The target was a YokU family protein from Bacillaceae.

Target sequence: MQCKWCNSVNAFDSLEPAYWELPDGTRAVEMKDVPSIKCPDCDMVYIEEDMIEKIETHLMLINTKNLGATFTFKEFMDQPTLLKKNYFALNENS

Starting binder sequence: NRLLRELLEAFLEWRRARLERAEESADNDEALFALLLSGRTENEAKFYLRLIRRQPSTESRKEAVRDILQEWYDARESRMRSVIAAAEAEQ

Here is the predicted structure of the unmutated complex.
């Protein structure tokens, strides 16, 4: 696939660490094994916009206190949406 | 969805403080790196840090810092508002 940084056609899917500042501004976290794109020609690693949107949406809908400072993408996505006080807030049907 | 709106309001308040801190730290690589990491890999944050360091003046560095962070924060705001709109539509 095409690398957005150097336009190489040799980019490929990879699982990589990335970092997020929580939306409430209380702390930053490391997320391991995030579905990412890696380019062997420029050595860049980046996350596609669709995946960023998915992660950002889930961050709004879960209680991050159970995750600690470092966790995997799978652990993150397996967190239940804890806005259960209103089923309508669980609209993503996850 | 009062909780989601409260989260948006908190984000809007602290992003202002973060942008101010970033401009004050335009010559401090460690502080800038920490601010550049959100939604990014270390490789991406290092790239933007090098871009900022190559600016020809302090004012150009501050402008680049602000532009890069503003782009991320604006995108996050847009996503937060979309989640709120979807939640309200599902009532």
């Amino acid at each position: 696939m095409q690398c957005k940084w150097c336009n190489s056609v040799n980019a490929f899917d990879s699982l990589e660490p990335a970092y997020w500042e929580l939306p409430d501004g209380t702390r930053a976290v490391e997320m391991k094994d995030v579905p990412s794109i890696k380019c062997p020609d420029c050595d860049m690693v980046y996350i596609e916009e669709d995946m960023i949107e998915k992660i950002e949406t889930h961050l709004m809908l879960i209680n991050t206190k159970n995750l600690g400072a470092t966790f995997t993408f799978k652990e993150f996505m397996d967190q239940p949406t804890l806005l259960k006080k209103n089923y309508f807030a669980l609209n993503e049907n996850s | 969805n009062r909780l989601l709106r409260e989260l948006l309001e908190a984000f809007l308040e602290w992003r202002r403080a973060r942008l101010e801190r970033a401009e004050e730290s335009a010559d401090n690589d460690e502080a800038l790196f920490a601010l550049l990491l959100s939604g990014r890999t270390e490789n991406e944050a290092k790239f933007y840090l090098r871009l900022i360091r190559r600016q020809p003046s302090t004012e150009s560095r501050k402008e680049a810092v602000r532009d890069i962070l503003q782009e991320w924060y604006d995108a996050r705001e847009s996503r937060m508002r979309s989640v709120i709109a979807a939640a309200e539509a599902e009532q």

Nothing here was measured: every structure and every effect on binding is a computed prediction.

Predicted binding by the first variant, with leucine 3 to isoleucine and phenylalanine 11 to tryptophan, trailed that of the starting design, which remained the incumbent. Both mutations lay in the binder's first helix. Ile3 reached target Phe88, and Trp11 rested against target Pro23, which Phe11 had only grazed. However, binder Leu4 lost target Met60, and binder Trp14 lost its packing and hydrogen bond with target Pro23. The new contacts may have come at the expense of more useful ones.

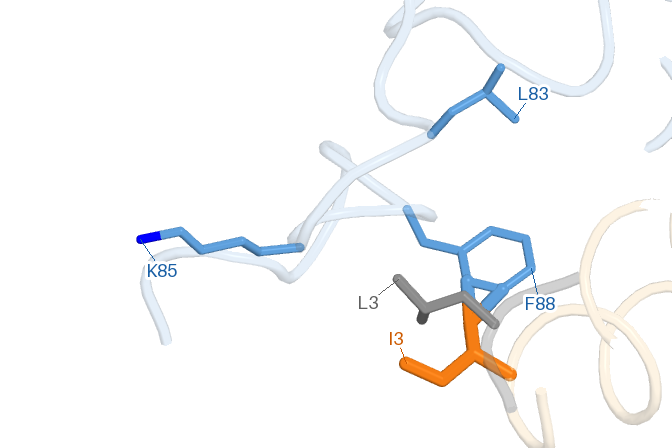
Leucine 3 to isoleucine near target Leu83, Lys85 and Phe88, with the old side chain in gray, the new one in orange and target residues in blue. Each close-up shows one of several predicted models, with close polar atoms joined by dashes; the text follows the consensus of the predictions, so the two can differ.

In the model, asparagine 43 to glutamine with aspartate 67 to arginine appeared to leave the binder better at binding the target, and both were carried forward. In helix 3, Asn43 had hydrogen-bonded to the backbone of target Asp43 and leaned on target Val45. The longer glutamine gave up that bond but lay against both Met44 and Val45, plausibly a better fit to this nonpolar stretch of strand. Position 67, in helix 4, made no lasting contact either way, and its share of the gain was unknown.

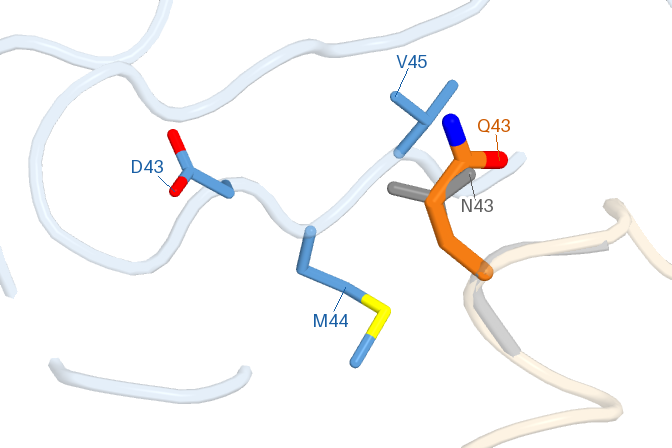
Asparagine 43 to glutamine beside target Asp43, Met44 and Val45.

For the binder carrying serine 38 to aspartate and alanine 75 to leucine, predicted association was favored over the incumbent, so this variant took its place. Asp38, in the loop before helix 3, contacted target Glu21 and hydrogen-bonded to its backbone just as serine had. Position 75, in helix 4, stayed clear of the target. Elsewhere contacts were lost, including a hydrogen bond from binder Tyr73 to target Glu21, so the interface did not explain the improvement.

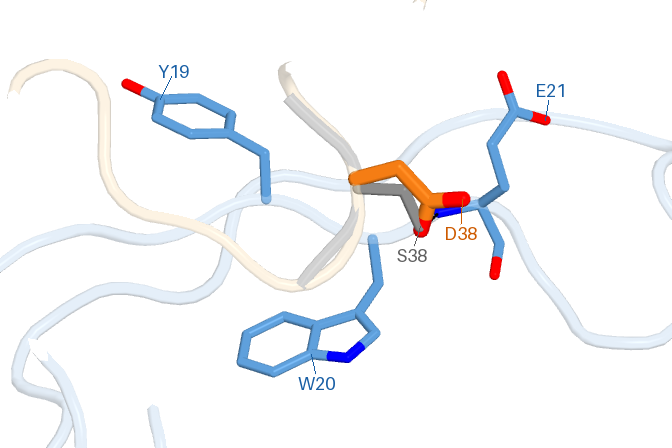
Serine 38 to aspartate beside target Tyr19, Trp20 and Glu21.

Computed binding by the variant with tryptophan 72 to arginine and alanine 87 to isoleucine surpassed that of the incumbent, and both helix 4 mutations were kept. Trp72 had rested on target Ile52, whereas arginine only brushed that residue, Glu49 and Glu56. A positive charge might suit those acidic surroundings even without a salt bridge. Ile87 made a hydrophobic contact with target Leu83 that alanine had lacked. Either mutation could have helped, despite the loss of a hydrogen bond between binder Glu42 and target Tyr19.

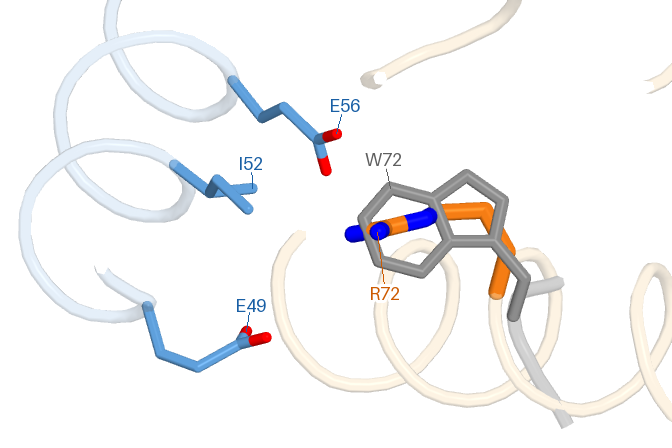
Tryptophan 72 to arginine near target Glu49, Ile52 and Glu56.

Phenylalanine 47 to tyrosine with valine 83 to arginine appeared to make the modelled binder worse at binding the target. Tyr47, in helix 3, kept target Trp5 and Met44 as partners, and Arg83, in helix 4, kept target Thr57 and Met60. Each mutation nonetheless brought a polar group to a largely nonpolar contact, where shedding water could be costly. Binder Leu7 and Trp14 also slipped away from target Asp24.

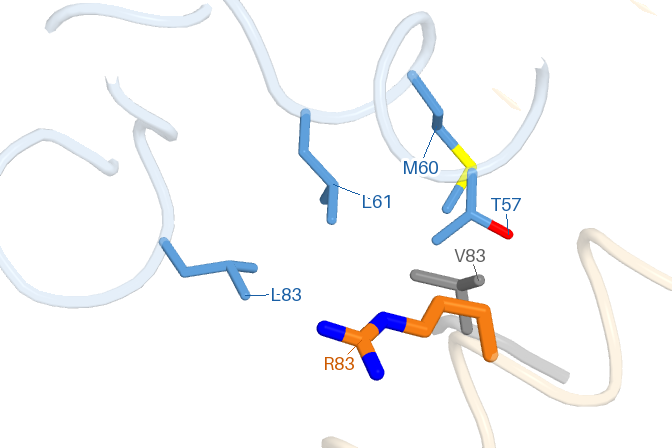
Valine 83 to arginine among target Thr57, Met60, Leu61 and Leu83.

With arginine 76 to leucine and methionine 80 to tryptophan, both in helix 4, predicted association was disfavored relative to the incumbent. Leucine could not maintain the salt bridge that Arg76 had made with target Glu56. Trp80 retained target Met60 and reached target Pro23, but binder Leu7 lost Pro23 and Asp24. The missing charge pair and crowding by the large ring were both plausible causes.

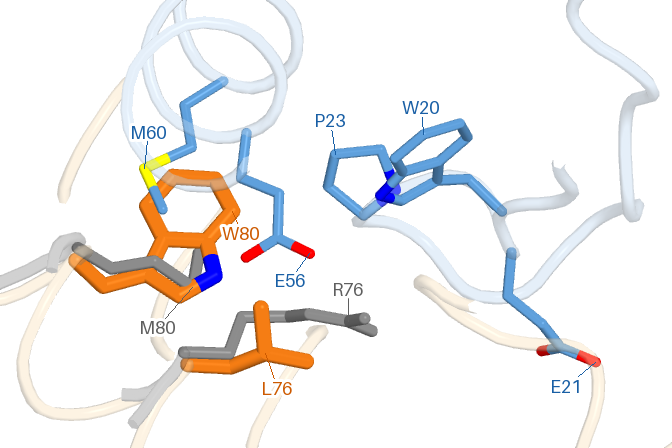
Arginine 76 to leucine and methionine 80 to tryptophan, with target Trp20, Glu21, Pro23, Glu56 and Met60.

Predicted binding by the variant with threonine 41 to tyrosine and glutamate 44 to isoleucine fell far behind that of the incumbent. Thr41, in the loop, had hydrogen-bonded to the backbone of target Val45 and nestled against Val45 and Ile47. Glu44, in helix 3, had lain against target Tyr46. The variant could not be placed reliably on the target, so its contacts were unknown. Tyrosine may have been too large for threonine's niche, though the isoleucine could also have been responsible.

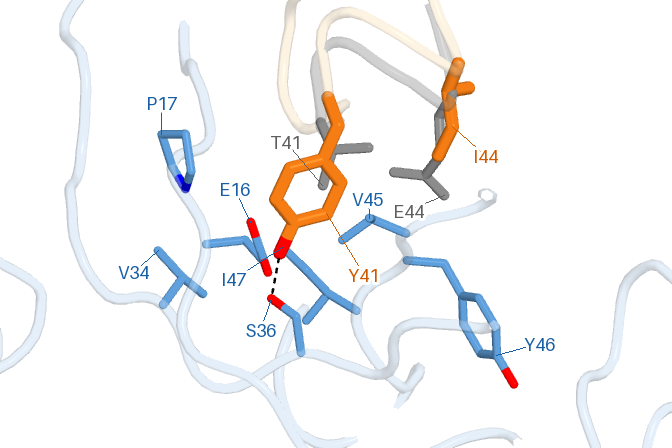
Threonine 41 to tyrosine and glutamate 44 to isoleucine near target Pro17, Val45, Tyr46 and Ile47.

In the model, arginine 72 to phenylalanine with methionine 80 to tryptophan left the binder much worse at binding. Phe72 made no lasting contact and removed a positive charge from beside the target's acidic helix. Trp80 again touched target Pro23 and Met60, while binder Leu7 lost both of them and Asp24. This repetition suggested that tryptophan competed with Leu7 for space, although neither variant tested it alone.

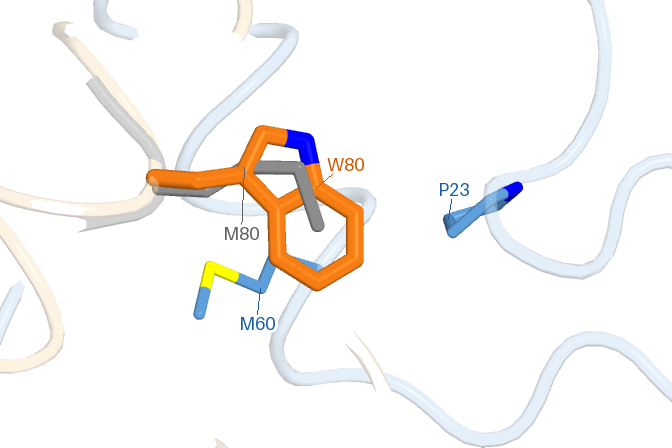
Methionine 80 to tryptophan with target Pro23 and Met60.

For the binder carrying methionine 80 to valine and isoleucine 87 to valine, computed association was less favorable than for the incumbent. Val80 still met target Met60, while Val87 touched target Tyr87 in place of Leu83. In helix 1, binder Leu4 lost target Leu61, and binder Leu7 lost target Pro23 and Asp24. Shortening both side chains may have loosened the hydrophobic packing shared by helices 1 and 4.

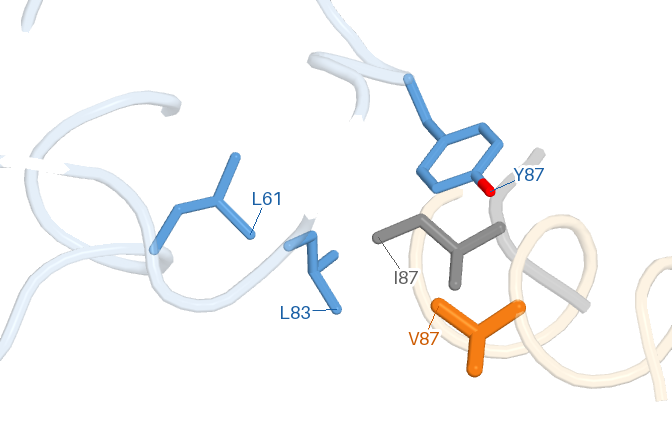
Isoleucine 87 to valine near target Leu61, Leu83 and Tyr87.

Modelled binding by the variant with threonine 41 to glycine and arginine 72 to alanine trailed the incumbent's. Lacking a side chain, Gly41 gave up threonine's hydrogen bond and packing at target Val45 and Ile47, and merely skimmed target Pro17, Ala18 and Tyr19. Ala72 was out of contact, and binder Gln43 lost target Met44. Threonine's combination of a hydroxyl and a methyl group probably suited this site, but the lost charge at 72 may also have mattered.

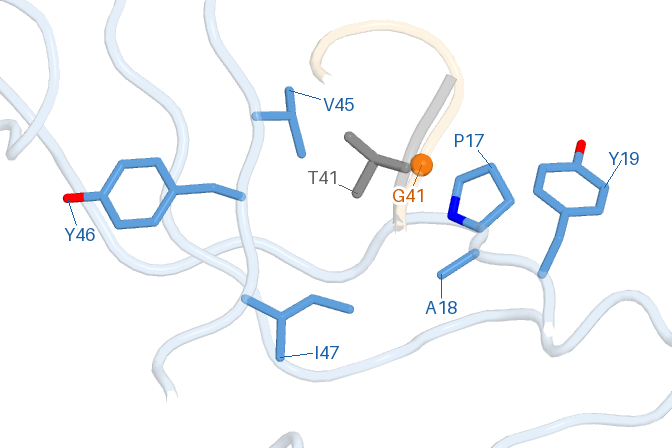
Threonine 41 to glycine with target Pro17 to Tyr19 and Val45 to Ile47.

Glutamine 43 to glycine with isoleucine 84 to histidine appeared to leave the binder far worse at binding in the model. Gly43 lost target Val45 and kept only a faint touch on Met44. In helix 4, Ile84 had lain against target Met60, but the more polar histidine found no stable partner. Packing was thus removed in two separate places, and glycine may also have destabilized the start of helix 3.

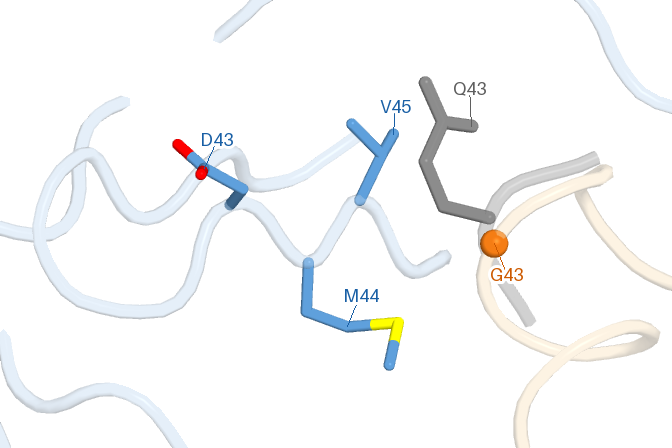
Glutamine 43 to glycine beside target Asp43, Met44 and Val45.

For the binder carrying tryptophan 14 to isoleucine and glutamate 44 to phenylalanine, predicted association was strongly disfavored, and no dependable bound arrangement emerged. Trp14 had spread across target Glu21, Asp24 and Gly25 and hydrogen-bonded to the backbone of Pro23. Isoleucine had neither the broad ring nor its hydrogen-bond donor. Glu44, the partner of target Tyr46, had now been replaced with a hydrophobic residue in both variants that could not be placed, though never on its own.

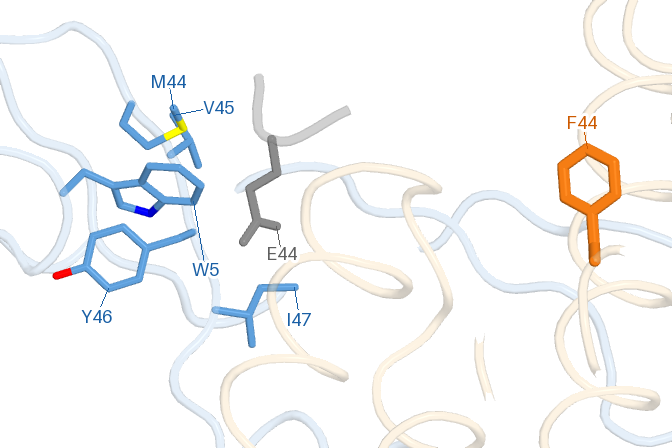
Glutamate 44 to phenylalanine, with the variant laid onto the earlier design's pose, near target Trp5 and Met44 to Ile47.

Predicted binding by the variant with leucine 37 to serine and arginine 40 to methionine fell short of the incumbent's. Both mutations lay in the loop running along target Tyr19. Met40 preserved the main-chain hydrogen bond to that residue, which needed no particular side chain. The small, polar Ser37 hardly reached the tyrosine that leucine had covered, and binder Glu42 lost contact with it too. Reduced burial of the aromatic ring was a likely contributor.

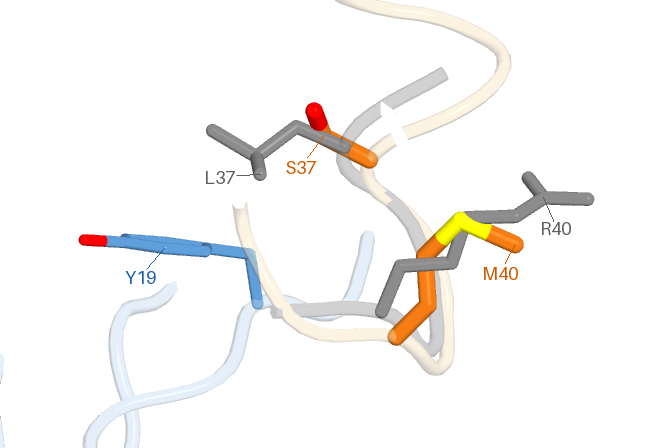
Arginine 40 to methionine and leucine 37 to serine beside target Tyr19.

In the model, glycine 39 to leucine with arginine 76 to lysine made the binder much worse at binding. Lys76 preserved the salt bridge to target Glu56. Leu39 kept the loop's backbone hydrogen bond to target Tyr19 and added contacts with target Trp20, Ile55 and Glu56. Meanwhile, in helix 1, binder Trp14 lost target Asp24 and binder Arg18 lost its bond to target Gly25. A side chain at 39 may have acted as a wedge where glycine had allowed a close approach.

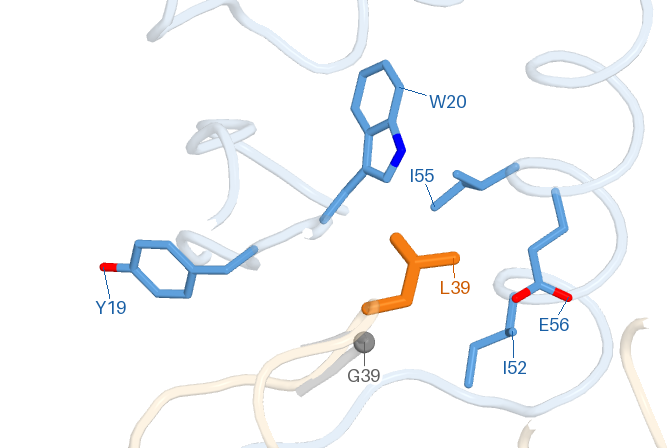
Glycine 39 to leucine among target Tyr19, Trp20, Ile52, Ile55 and Glu56.

With leucine 37 to asparagine and phenylalanine 47 to tyrosine, computed association was disfavored relative to the incumbent. Asn37 made only glancing contact with target Tyr19, and binder Arg40 lost its backbone hydrogen bond there. Tyr47 again kept target Trp5 and Met44. Both polar replacements of Leu37, and both variants containing Tyr47, had fared worse, consistent with a preference for nonpolar side chains, although none was tested alone.

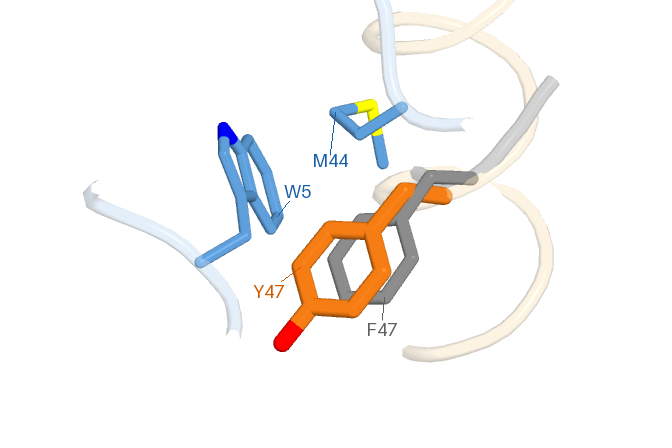
Phenylalanine 47 to tyrosine with target Trp5 and Met44.

Predicted binding by the phenylalanine 11 to leucine variant trailed that of the incumbent, and this single mutation could be judged directly. Phe11 had only grazed target Pro23, and leucine made no lasting contact. Yet binder Leu7 lost target Pro23 and Asp24, and binder Leu4 lost target Leu61. Since the variant containing the larger tryptophan had also disturbed helix 1, phenylalanine may have been the size needed to support its neighbors.

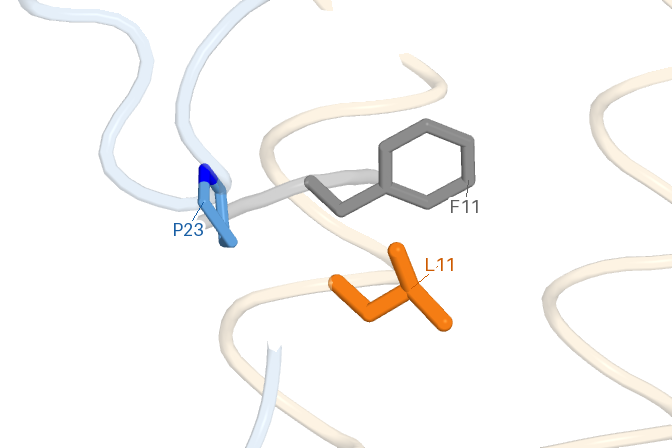
Phenylalanine 11 to leucine near target Pro23.

Alanine 26 to valine appeared to leave the modelled binder better at binding the target, and this variant became the incumbent. Position 26 lay in a loop and did not engage the target with either side chain. Binder Glu42 regained its hydrogen bond to target Tyr19, while binder Leu7 lost target Met60 and binder Trp14 lost target Asp24. An indirect effect on the binder's shape was possible, but these contacts offered no clear explanation.

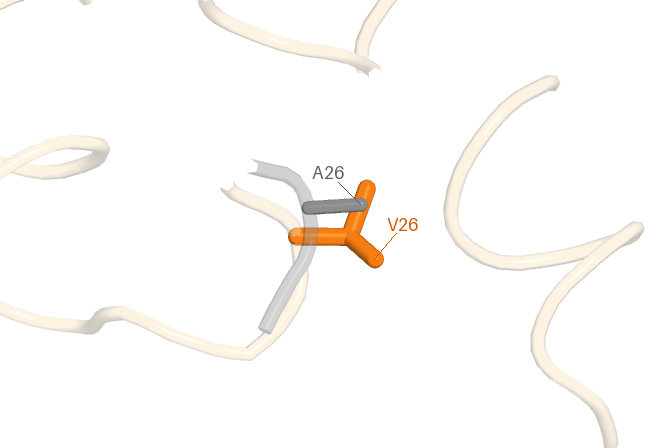
Alanine 26 to valine, with no target residue close enough to be drawn.

For the binder carrying arginine 18 to isoleucine and arginine 72 to serine, predicted association was less favorable than for the incumbent. Arg18 had formed a salt bridge with target Glu21 and a hydrogen bond to the backbone of target Gly25, and isoleucine could make neither. Ser72 lost arginine's light contact with the target helix. Removing positive charge from beside these acidic surfaces probably outweighed binder Leu7's return to target Met60.

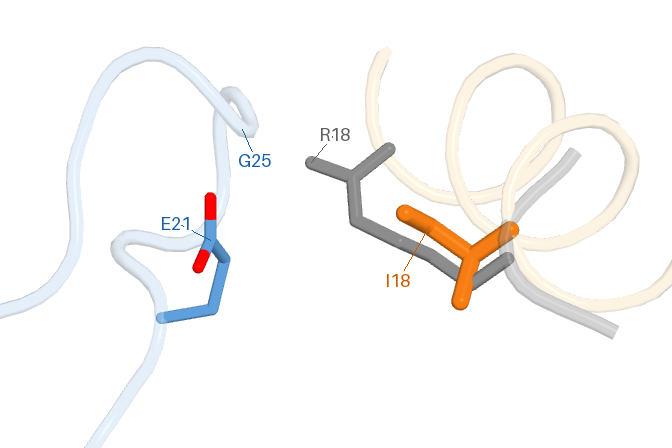
Arginine 18 to isoleucine near target Glu21 and Gly25.

Computed binding by the variant with tryptophan 14 to alanine and glycine 39 to tryptophan lagged far behind the incumbent's. Ala14 lost the hydrogen bond to target Pro23 and scarcely met target Asp24 and Gly25. Trp39 kept the backbone bond to target Tyr19 and pressed against target Trp20, Ile52 and Glu56, while binder Thr41 lost target Ile47 and binder Arg76 lost its packing on Glu56. As with leucine, bulk at 39 seemed to displace existing contacts, though losing Trp14 could also have explained the large drop.

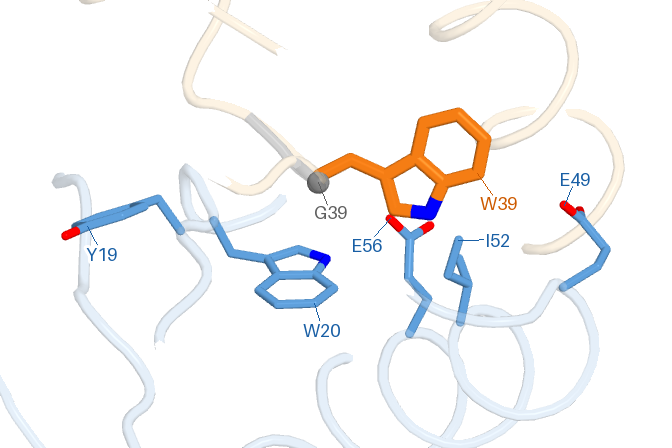
Glycine 39 to tryptophan among target Tyr19, Trp20, Glu49, Ile52 and Glu56.

The best design overall was the incumbent established by alanine 26 to valine. It also carried Asp38, Gln43, Arg67, Arg72, Leu75 and Ile87. Its interface was modelled with confidence, and it was predicted to bind far better than the starting design.

Final binder sequence: NRLLRELLEAFLEWRRARLERAEESVDNDEALFALLLDGRTEQEAKFYLRLIRRQPSTESRKEAVRRILQERYDLRESRMRSVIAAIEAEQ

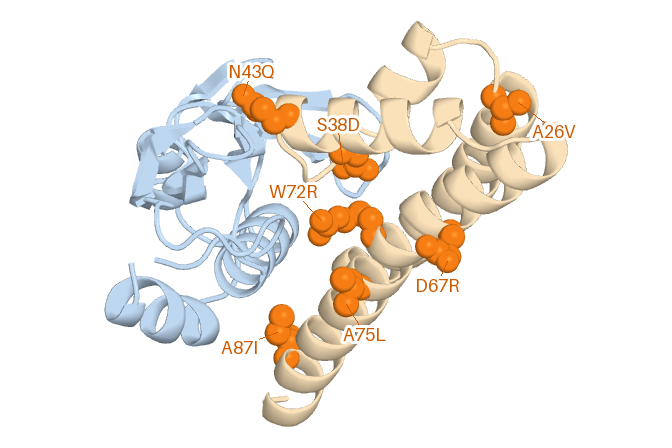
The final complex, with the target in pale blue, the binder in pale orange and side chains that differ from the start as orange spheres.

For this target, the predictions favored a binder loop lying close along the Tyr19 to Glu21 strand, with hydrophobic Leu37, hydrogen bonds from residues 38 to 40, and glycine at 39. Against the target's Met44 to Ile47 stretch and Trp5, they favored compact Thr41, the longer amide of Gln43, Glu44 and nonpolar Phe47. At the target's Glu21 to Gly25 segment, they favored the broad, hydrogen-bonding ring of binder Trp14 and the charge of Arg18, with Phe11 nearby. The acidic face bearing target Glu49 and Glu56 suited binder arginines at 72, 76 and 79. The patch around target Met60, Leu61 and Leu83 suited moderately sized hydrophobic residues: binder Leu4, Met80, Val83, Ile84 and Ile87.

The predictions argued against bulk at binder positions 39, 41 and 80, hydrophobic replacements at 44, polar groups at 37, 47, 83 and 84, shrinking Trp14, and removing arginines near target glutamates. Most of these preferences came from paired mutations and remained inferences. Across the variants, a new contact was seldom favored when established ones were lost around it.